Student: The target is a response regulator receiver domain-containing protein from Alphaproteobacteria, possibly just one domain of it: MAEIGGEANGIGRVLVVDDDQAVLSSLKFALELEGFTVQTYASGTEVLGDALLPGAGCLVIDYNLLEMNGLDLLDDLRRRHVELPAILITTHPNRALRARAAGASVPIVEKPLLGNALTVAIRAALADPRGPGLGMDAPTTH

The starting design is a 70-residue minibinder: MTAYERAKRLAEKRGAKLFERRLGNRIILEVVYEAAPDQYVRVVVELTEDGELIRSSSVESDEELRRVLQ

Predicted complex (target, then binder):
């Protein structure tokens, strides 16, 4: 049935959190072009204050938000039972950040957002909402 | 609706400048607009000749973008 036409509507919801208006605007355009429905938030406070967050979709969160970092934001969202898969976008992730993101099953996509690396990560996250994480390829003893 | 048609609608909604080129069997759209005061965005869209999306990418606050909009 769907094998002939590929993904039928290309439909999915993406919630983008970034306090850079140019990044928000360009991501909204590019993702809507892909067929996603996109909601944008200019701050961690704004997304935490939204009582109508959807039950399905993918979070794209900038790490360097003005009032908090993006992984602390995600922790707060999780405490509020927001279980959407999440992708972190950032410029220069160090080893500690990569380890923290991997422990939370949050893949990182580096800025600048060139090519389709972000959309590939979003499609993977939507296909497996448990968030297989880029750092979960190898078994660990812990 | 093809990705080509979607791109043109999205560009129109933003009042963007749209540049279209045909290179071999591809369509390349470049959509340029001012997202905020003095903040410019470029989205580059690569499409098949039938208007289906191959990939897209975005760049913001680029010197080339300022030149295009001036």

How does it sit on the target?

Tutor: All the structures and binding outcomes here are computed, not measured. The binder lays its first helix and its sheet against a target helix running from Ala22 to Glu34. Binder residues Leu10, Arg14, Val31 and Val43 surround the target's Phe29, while Arg6, Leu10, Val45 and Leu53 meet the target's Leu33. Further along, the binder's Tyr33, Gln39 and Ser58 hydrogen-bond to target Ser25, the Ala22 backbone and Ser26, respectively. Binder Ser57 rests against Leu114 in a neighbouring target loop.

Student: The first trial changes the binder's alanine 11 to glutamate, alanine 35 to leucine and valine 43 to isoleucine. What happens?

Tutor: Predicted binding is far weaker, so the starting design remains our baseline. Originally, Ala11 grazes target Phe29, Val43 packs against it, and Ala35 skims target Gln21, Ala22 and Ser25. All three replacements are larger, so crowding is plausible, but the variant cannot be placed reliably and no single mutation can be blamed.

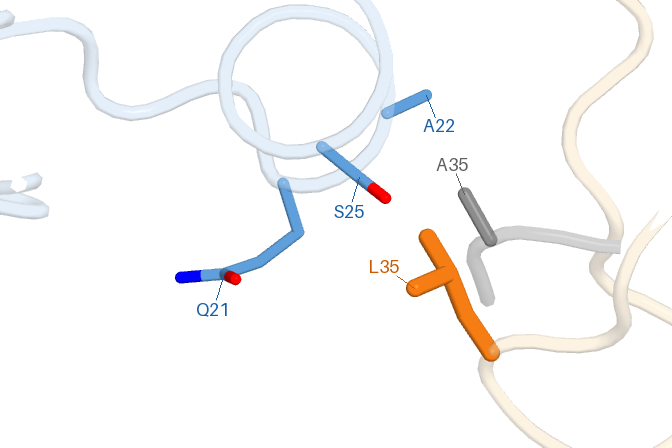
Alanine 35 to leucine, with the old side chain in gray, the new one in orange, and target Gln21, Ala22 and Ser25 in blue. Each close-up shows one of several predicted models, with close polar atoms joined by dashes; the discussion ignores those that don't recur across predictions.

Student: What about alanine 36 to serine?

Tutor: Predicted binding is about the same, and the baseline stays. Either side chain, on the second strand, only brushes target Gln21, so the hydroxyl seems to add little. Binder Gln39 loses its hydrogen bond to the target's Ala22 backbone without evident cost.

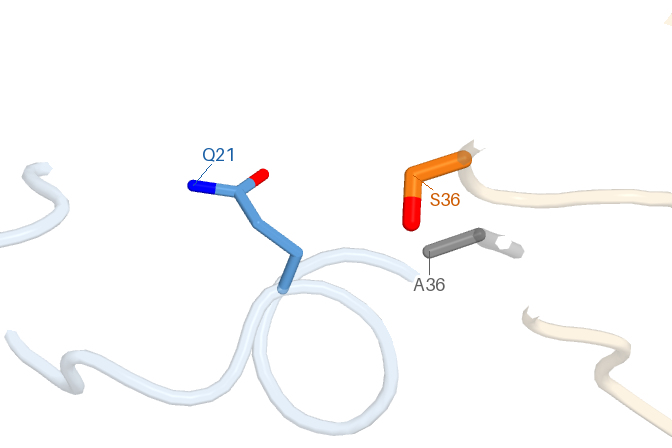
Alanine 36 to serine, beside target Gln21.

Student: Next come glutamine 39 to arginine, glutamate 49 to proline and serine 58 to isoleucine.

Tutor: Together they are predicted to improve binding, and all three enter the baseline. On the third strand, Arg39 trades glutamine's hydrogen bond for packing against target Ala22 and a salt bridge with target Asp20. On the fourth, Ile58 replaces serine's hydrogen bond with packing against target Ser26, Leu27 and Ala30. Binder Ser56 and Ser57 also gain hydrogen bonds to the target's Gly115 backbone. Loop position 49 makes no lasting contact either way, so the charge pair and added nonpolar surface are the likelier causes, though this trial cannot separate them.

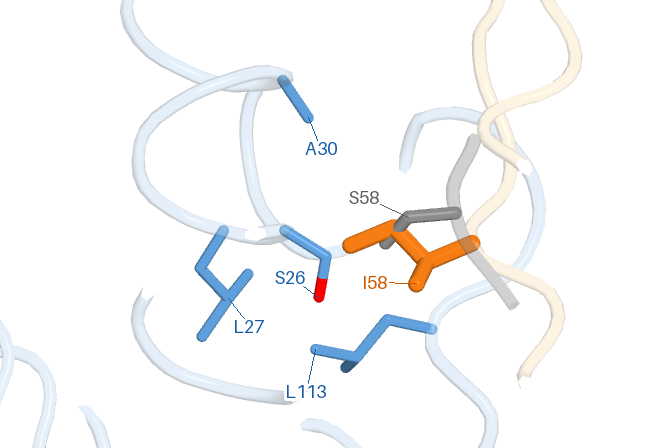
Serine 58 to isoleucine, with target Ser26, Leu27, Ala30 and Leu113.

Student: And serine 56 to threonine?

Tutor: The model sees no real change, so serine stays. Both residues bond to target Gly115 backbone to backbone, which probably explains why an extra methyl group matters little.

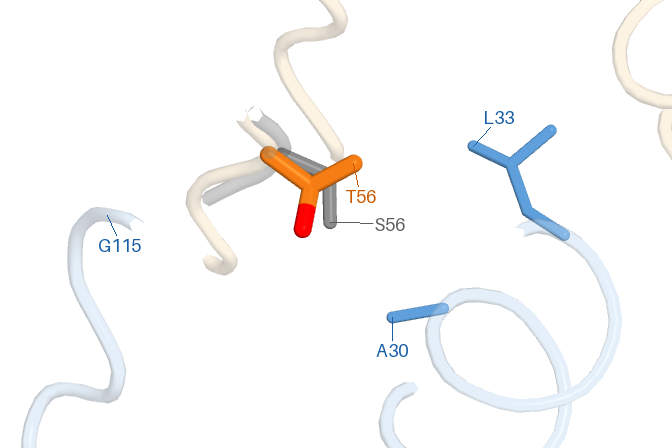
Serine 56 to threonine, near target Ala30, Leu33 and Gly115.

Student: What does serine 57 to glutamine do?

Tutor: It leaves predicted binding essentially level and is not kept. Glutamine still leans on target Leu114, but the hydrogen bonds from binder positions 56 and 57 to target Gly115 disappear. Those bonds appear dispensable here.

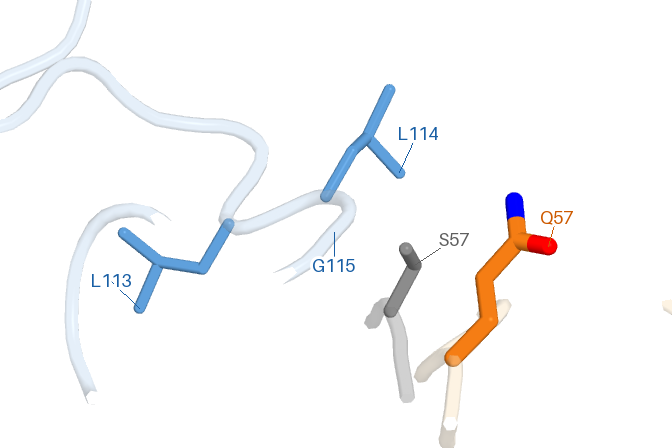
Serine 57 to glutamine, alongside target Leu113, Leu114 and Gly115.

Student: How about alanine 11 to leucine, arginine 39 to tyrosine and isoleucine 54 to arginine?

Tutor: That variant is expected to be a far weaker binder, and the baseline holds. Tyrosine cannot reproduce Arg39's salt bridge with target Asp20. Leucine adds bulk near target Phe29, and arginine adds charge where Ile54 makes a backbone hydrogen bond to target Asn116. Any of these might contribute, but there is no trustworthy pose to show which.

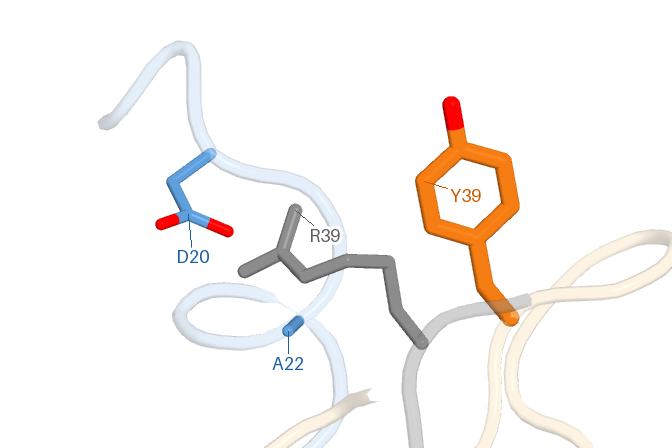
Arginine 39 to tyrosine, with target Asp20 and Ala22.

Student: Suppose we combine arginine 14 to tyrosine, serine 56 to threonine and isoleucine 58 to serine.

Tutor: Predicted binding hardly moves, so the baseline is unchanged. In the first helix, Tyr14 keeps arginine's contact with target Phe29, loses the bonds to Ser25, and makes a hydrogen bond to Glu32 in place of a salt bridge. Ser58 gives up isoleucine's packing on the target helix, and the bonds to target Gly115 go too. A level result could hide a gain and a loss that cancel.

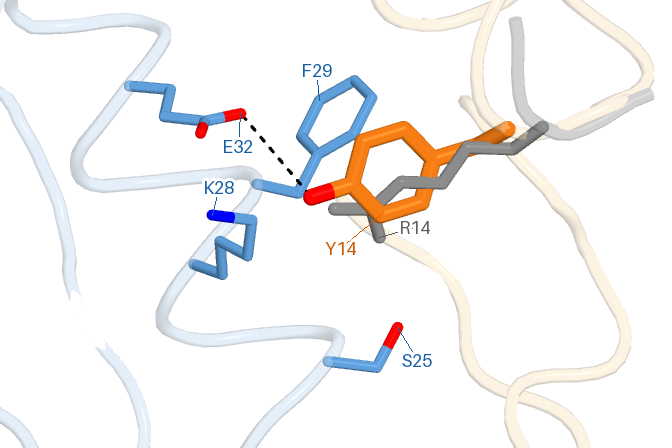
Arginine 14 to tyrosine, among target Ser25, Lys28, Phe29 and Glu32.

Student: What comes of isoleucine 58 to leucine?

Tutor: It is predicted to weaken binding, so isoleucine stays. Leucine keeps contact with target Ser26 but loses Leu27 and Ala30, and the neighbouring binder serines let go of target Gly115. The two side chains are the same size, which points to shape: isoleucine branches next to the backbone, a feature that generally suits strands and may fit this patch better.

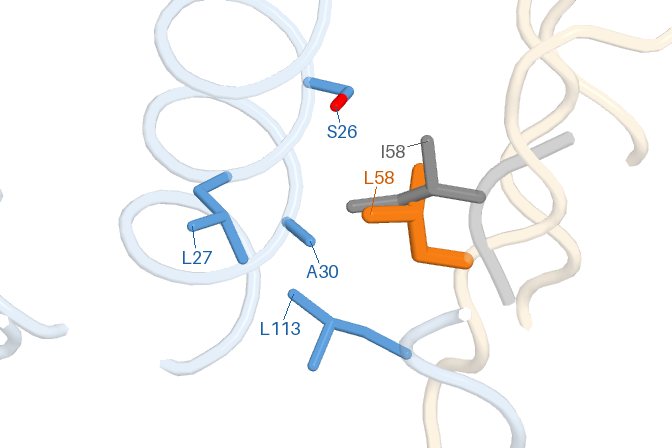
Isoleucine 58 to leucine, with target Ser26, Leu27, Ala30 and Leu113.

Student: And arginine 6 to asparagine?

Tutor: By the model, this design is less likely to bind, and it is set aside. Arg6, in the first helix, lies against target Leu33 and hydrogen-bonds to its backbone. Asparagine bonds to the target's Glu32 backbone instead and loses the packing, probably because it is too short to do both jobs.

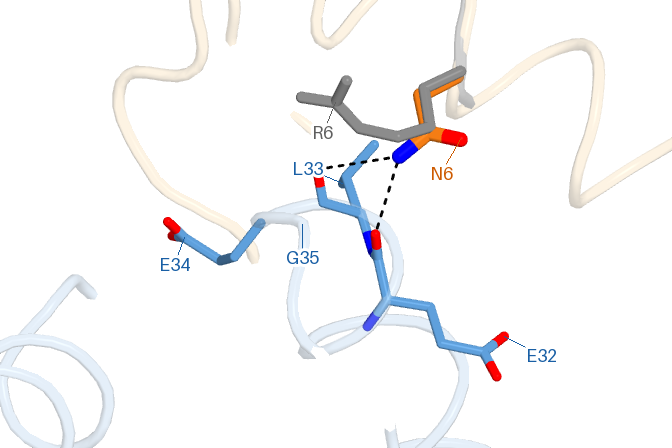
Arginine 6 to asparagine, near target Glu32, Leu33, Glu34 and Gly35.

Student: The next trial has alanine 7 to tyrosine, alanine 36 to glutamate and leucine 53 to glutamate.

Tutor: These are predicted to impair binding severely, and none is kept. No dependable pose emerges, so the reasons are inferred from the baseline. Leu53, in a binder loop, touches target Leu33 and Glu34, where glutamate would face a greasy side chain and a like charge. Tyr7 might crowd target Phe29 and Leu33, and Glu36 might disturb alanine's fit against target Gln21 and Ala22.

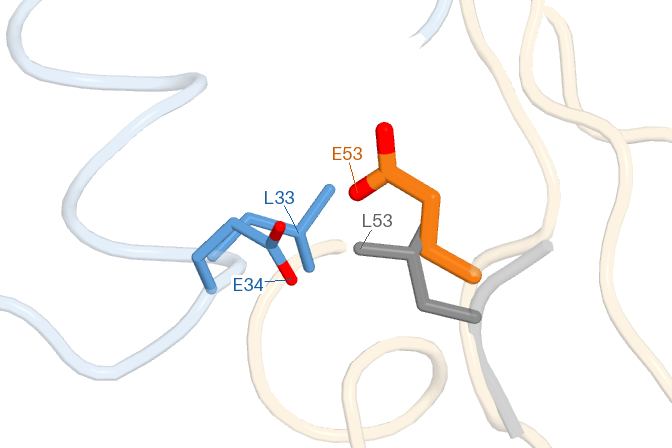
Leucine 53 to glutamate, with the variant laid onto the earlier design's pose beside target Leu33 and Glu34.

Student: What about arginine 14 to tyrosine alone?

Tutor: This is expected to be a stronger binder, and it becomes the baseline. Tyrosine keeps the packing against target Phe29 while giving up arginine's hydrogen bonds to Ser25 and salt bridge with Glu32. An aromatic ring may suit this surface, but the contacts alone do not explain the gain. In hindsight, the accompanying mutations in the earlier combination, perhaps the loss of Ile58, may have masked it.

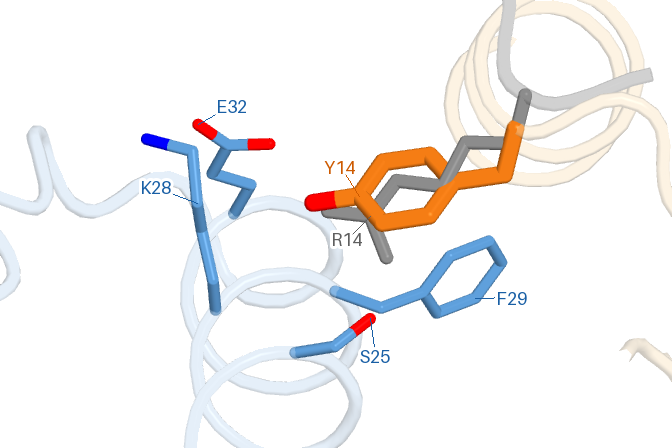
Arginine 14 to tyrosine, with target Ser25, Lys28, Phe29 and Glu32.

Student: How does valine 41 to isoleucine fare?

Tutor: Predicted binding is weaker, so valine remains. Val41, on the third strand, contacts target Ser26, and isoleucine reaches Ala22 as well. The contacts give no clear reason for the decline, though space between sheet and helix may be tight.

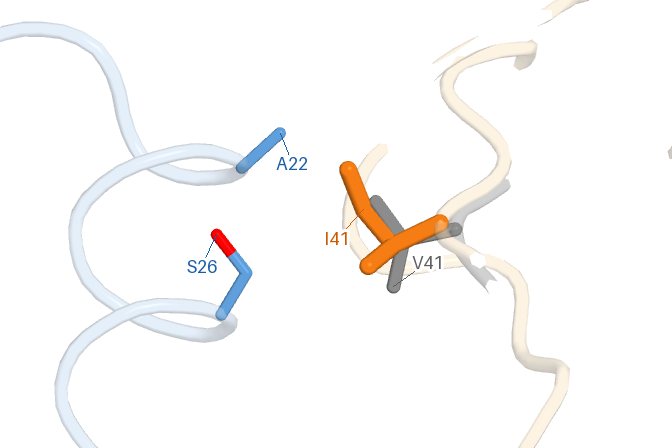
Valine 41 to isoleucine, beside target Ala22 and Ser26.

Student: And arginine 39 to tryptophan?

Tutor: It is predicted to weaken binding greatly, and arginine stays. Tryptophan still meets target Ala22, but the salt bridge with Asp20 is gone and the binder shifts. Binder Tyr33 loses hydrogen bonds to target Ser25 and Ser26, and Arg6 stops packing against target Leu33. New packing by binder Tyr33 and Val43 evidently does not compensate. This suggests that the charge at 39 matters, although the ring's bulk could also be responsible.

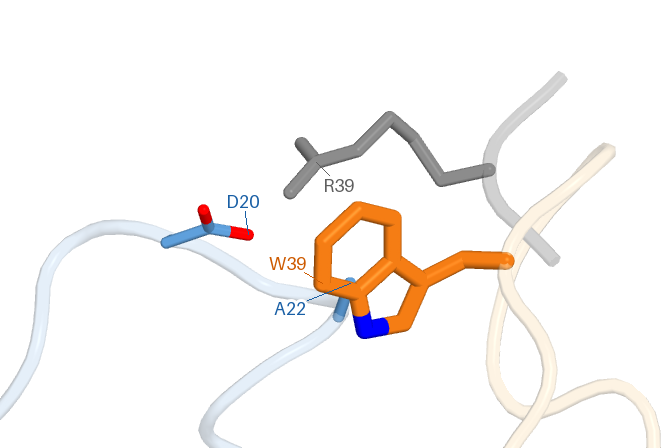
Arginine 39 to tryptophan, with target Asp20 and Ala22.

Student: What happens with leucine 18 to isoleucine?

Tutor: The design is about as likely to bind as before, by the model, and the baseline stands. This first-strand position has no persistent contact with the target in either form.

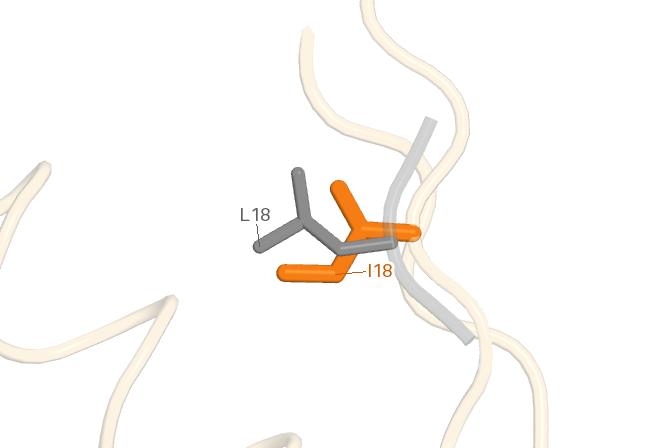
Leucine 18 to isoleucine, with no target residue close enough to be drawn.

Student: Now take leucine 10 to tyrosine, alanine 35 to threonine and valine 43 to tyrosine.

Tutor: Predicted binding is much weaker, so all three are dropped. In the baseline, Leu10 nestles among target Phe29, Glu32 and Leu33, Val43 meets Phe29, and Ala35 touches target Ala22. Two tyrosines could overfill the space around Phe29, but without a credible pose that remains a guess, and threonine may share the blame.

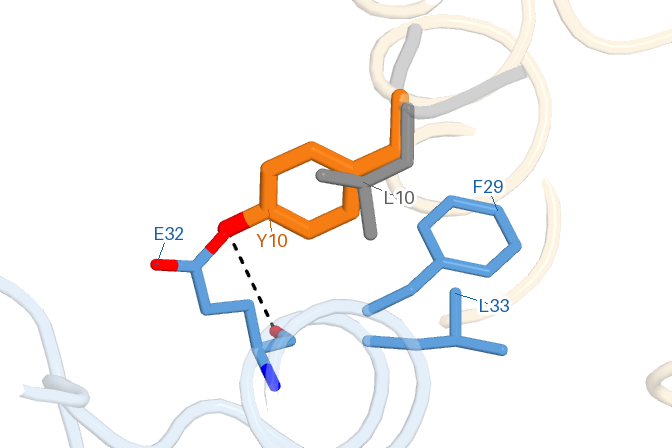
Leucine 10 to tyrosine, among target Phe29, Glu32 and Leu33.

Student: What about tyrosine 33 to asparagine?

Tutor: It is predicted to strengthen binding greatly, and it joins the baseline. On the binder's second strand, Tyr33 hydrogen-bonds to target Ser25 and to the backbone of Ser25 and Ser26. Asn33 instead bonds to the Ser26 side chain and sits against target Ala22. Elsewhere, binder Ala7 gains packing with target Leu33, and Tyr14 moves from target Phe29 to Lys28 and Glu32, while binder Ala35 and Ala36 lose some contact. A smaller polar residue may let the two surfaces settle together more comfortably.

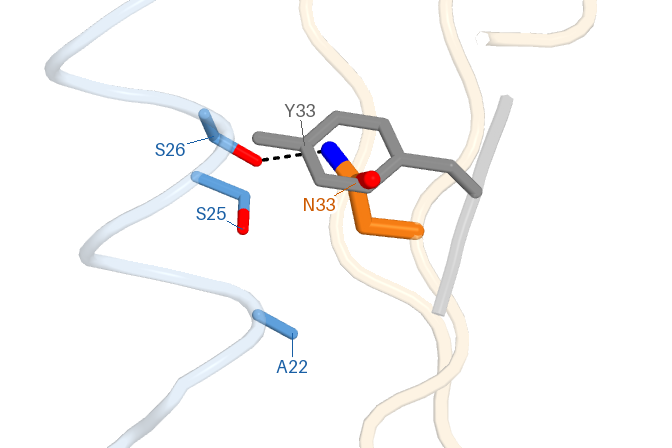
Tyrosine 33 to asparagine, with the old binder laid onto the new pose near target Ala22, Ser25 and Ser26.

Student: Which design comes out best overall?

Tutor: That last one, which carries Tyr14, Asn33, Arg39, Pro49 and Ile58. It is expected to be a far stronger binder than the start, and its interface is modelled with confidence.

Its sequence is: MTAYERAKRLAEKYGAKLFERRLGNRIILEVVNEAAPDRYVRVVVELTPDGELIRSSIVESDEELRRVLQ

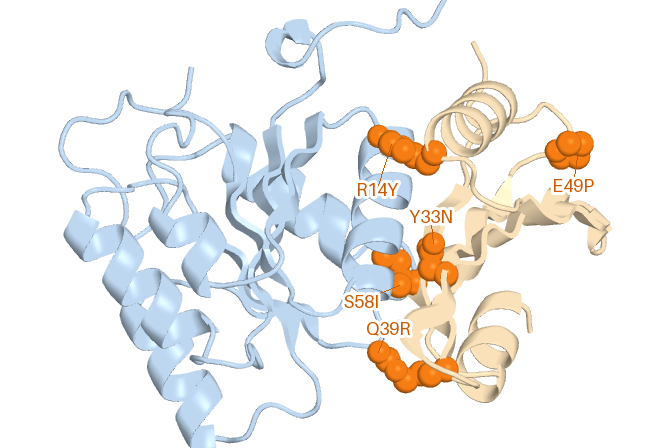
The whole final complex, with the target in pale blue, the binder in pale orange, and side chains that differ from the start as orange spheres.

Student: So what does this target want from a binder?

Tutor: The predictions favor compact nonpolar side chains around target Phe29 and Leu33, supplied by binder Ala7, Leu10, Val31, Val43 and Val45. At the rim, they favor a long arginine at 6 reaching the target's Leu33 backbone, and tyrosine at 14 against target Lys28 and Glu32.

Toward the other end of the target helix, they favor a small polar asparagine at 33 for target Ser26, valine at 41, and positively charged arginine at 39 opposite target Asp20. Isoleucine at 58 packs against target Ser26, Leu27 and Leu113, while its strand makes backbone hydrogen bonds with the target loop. Binder positions 18, 36, 56 and 57 tolerate the single mutations tried.

The predictions argue against swapping Arg39 for an aromatic residue, shortening Arg6, enlarging Val41 or putting leucine at 58. They also disfavor the combinations that add bulk near target Phe29 at binder positions 7, 10, 11 or 43, although none of those mutations is tested alone.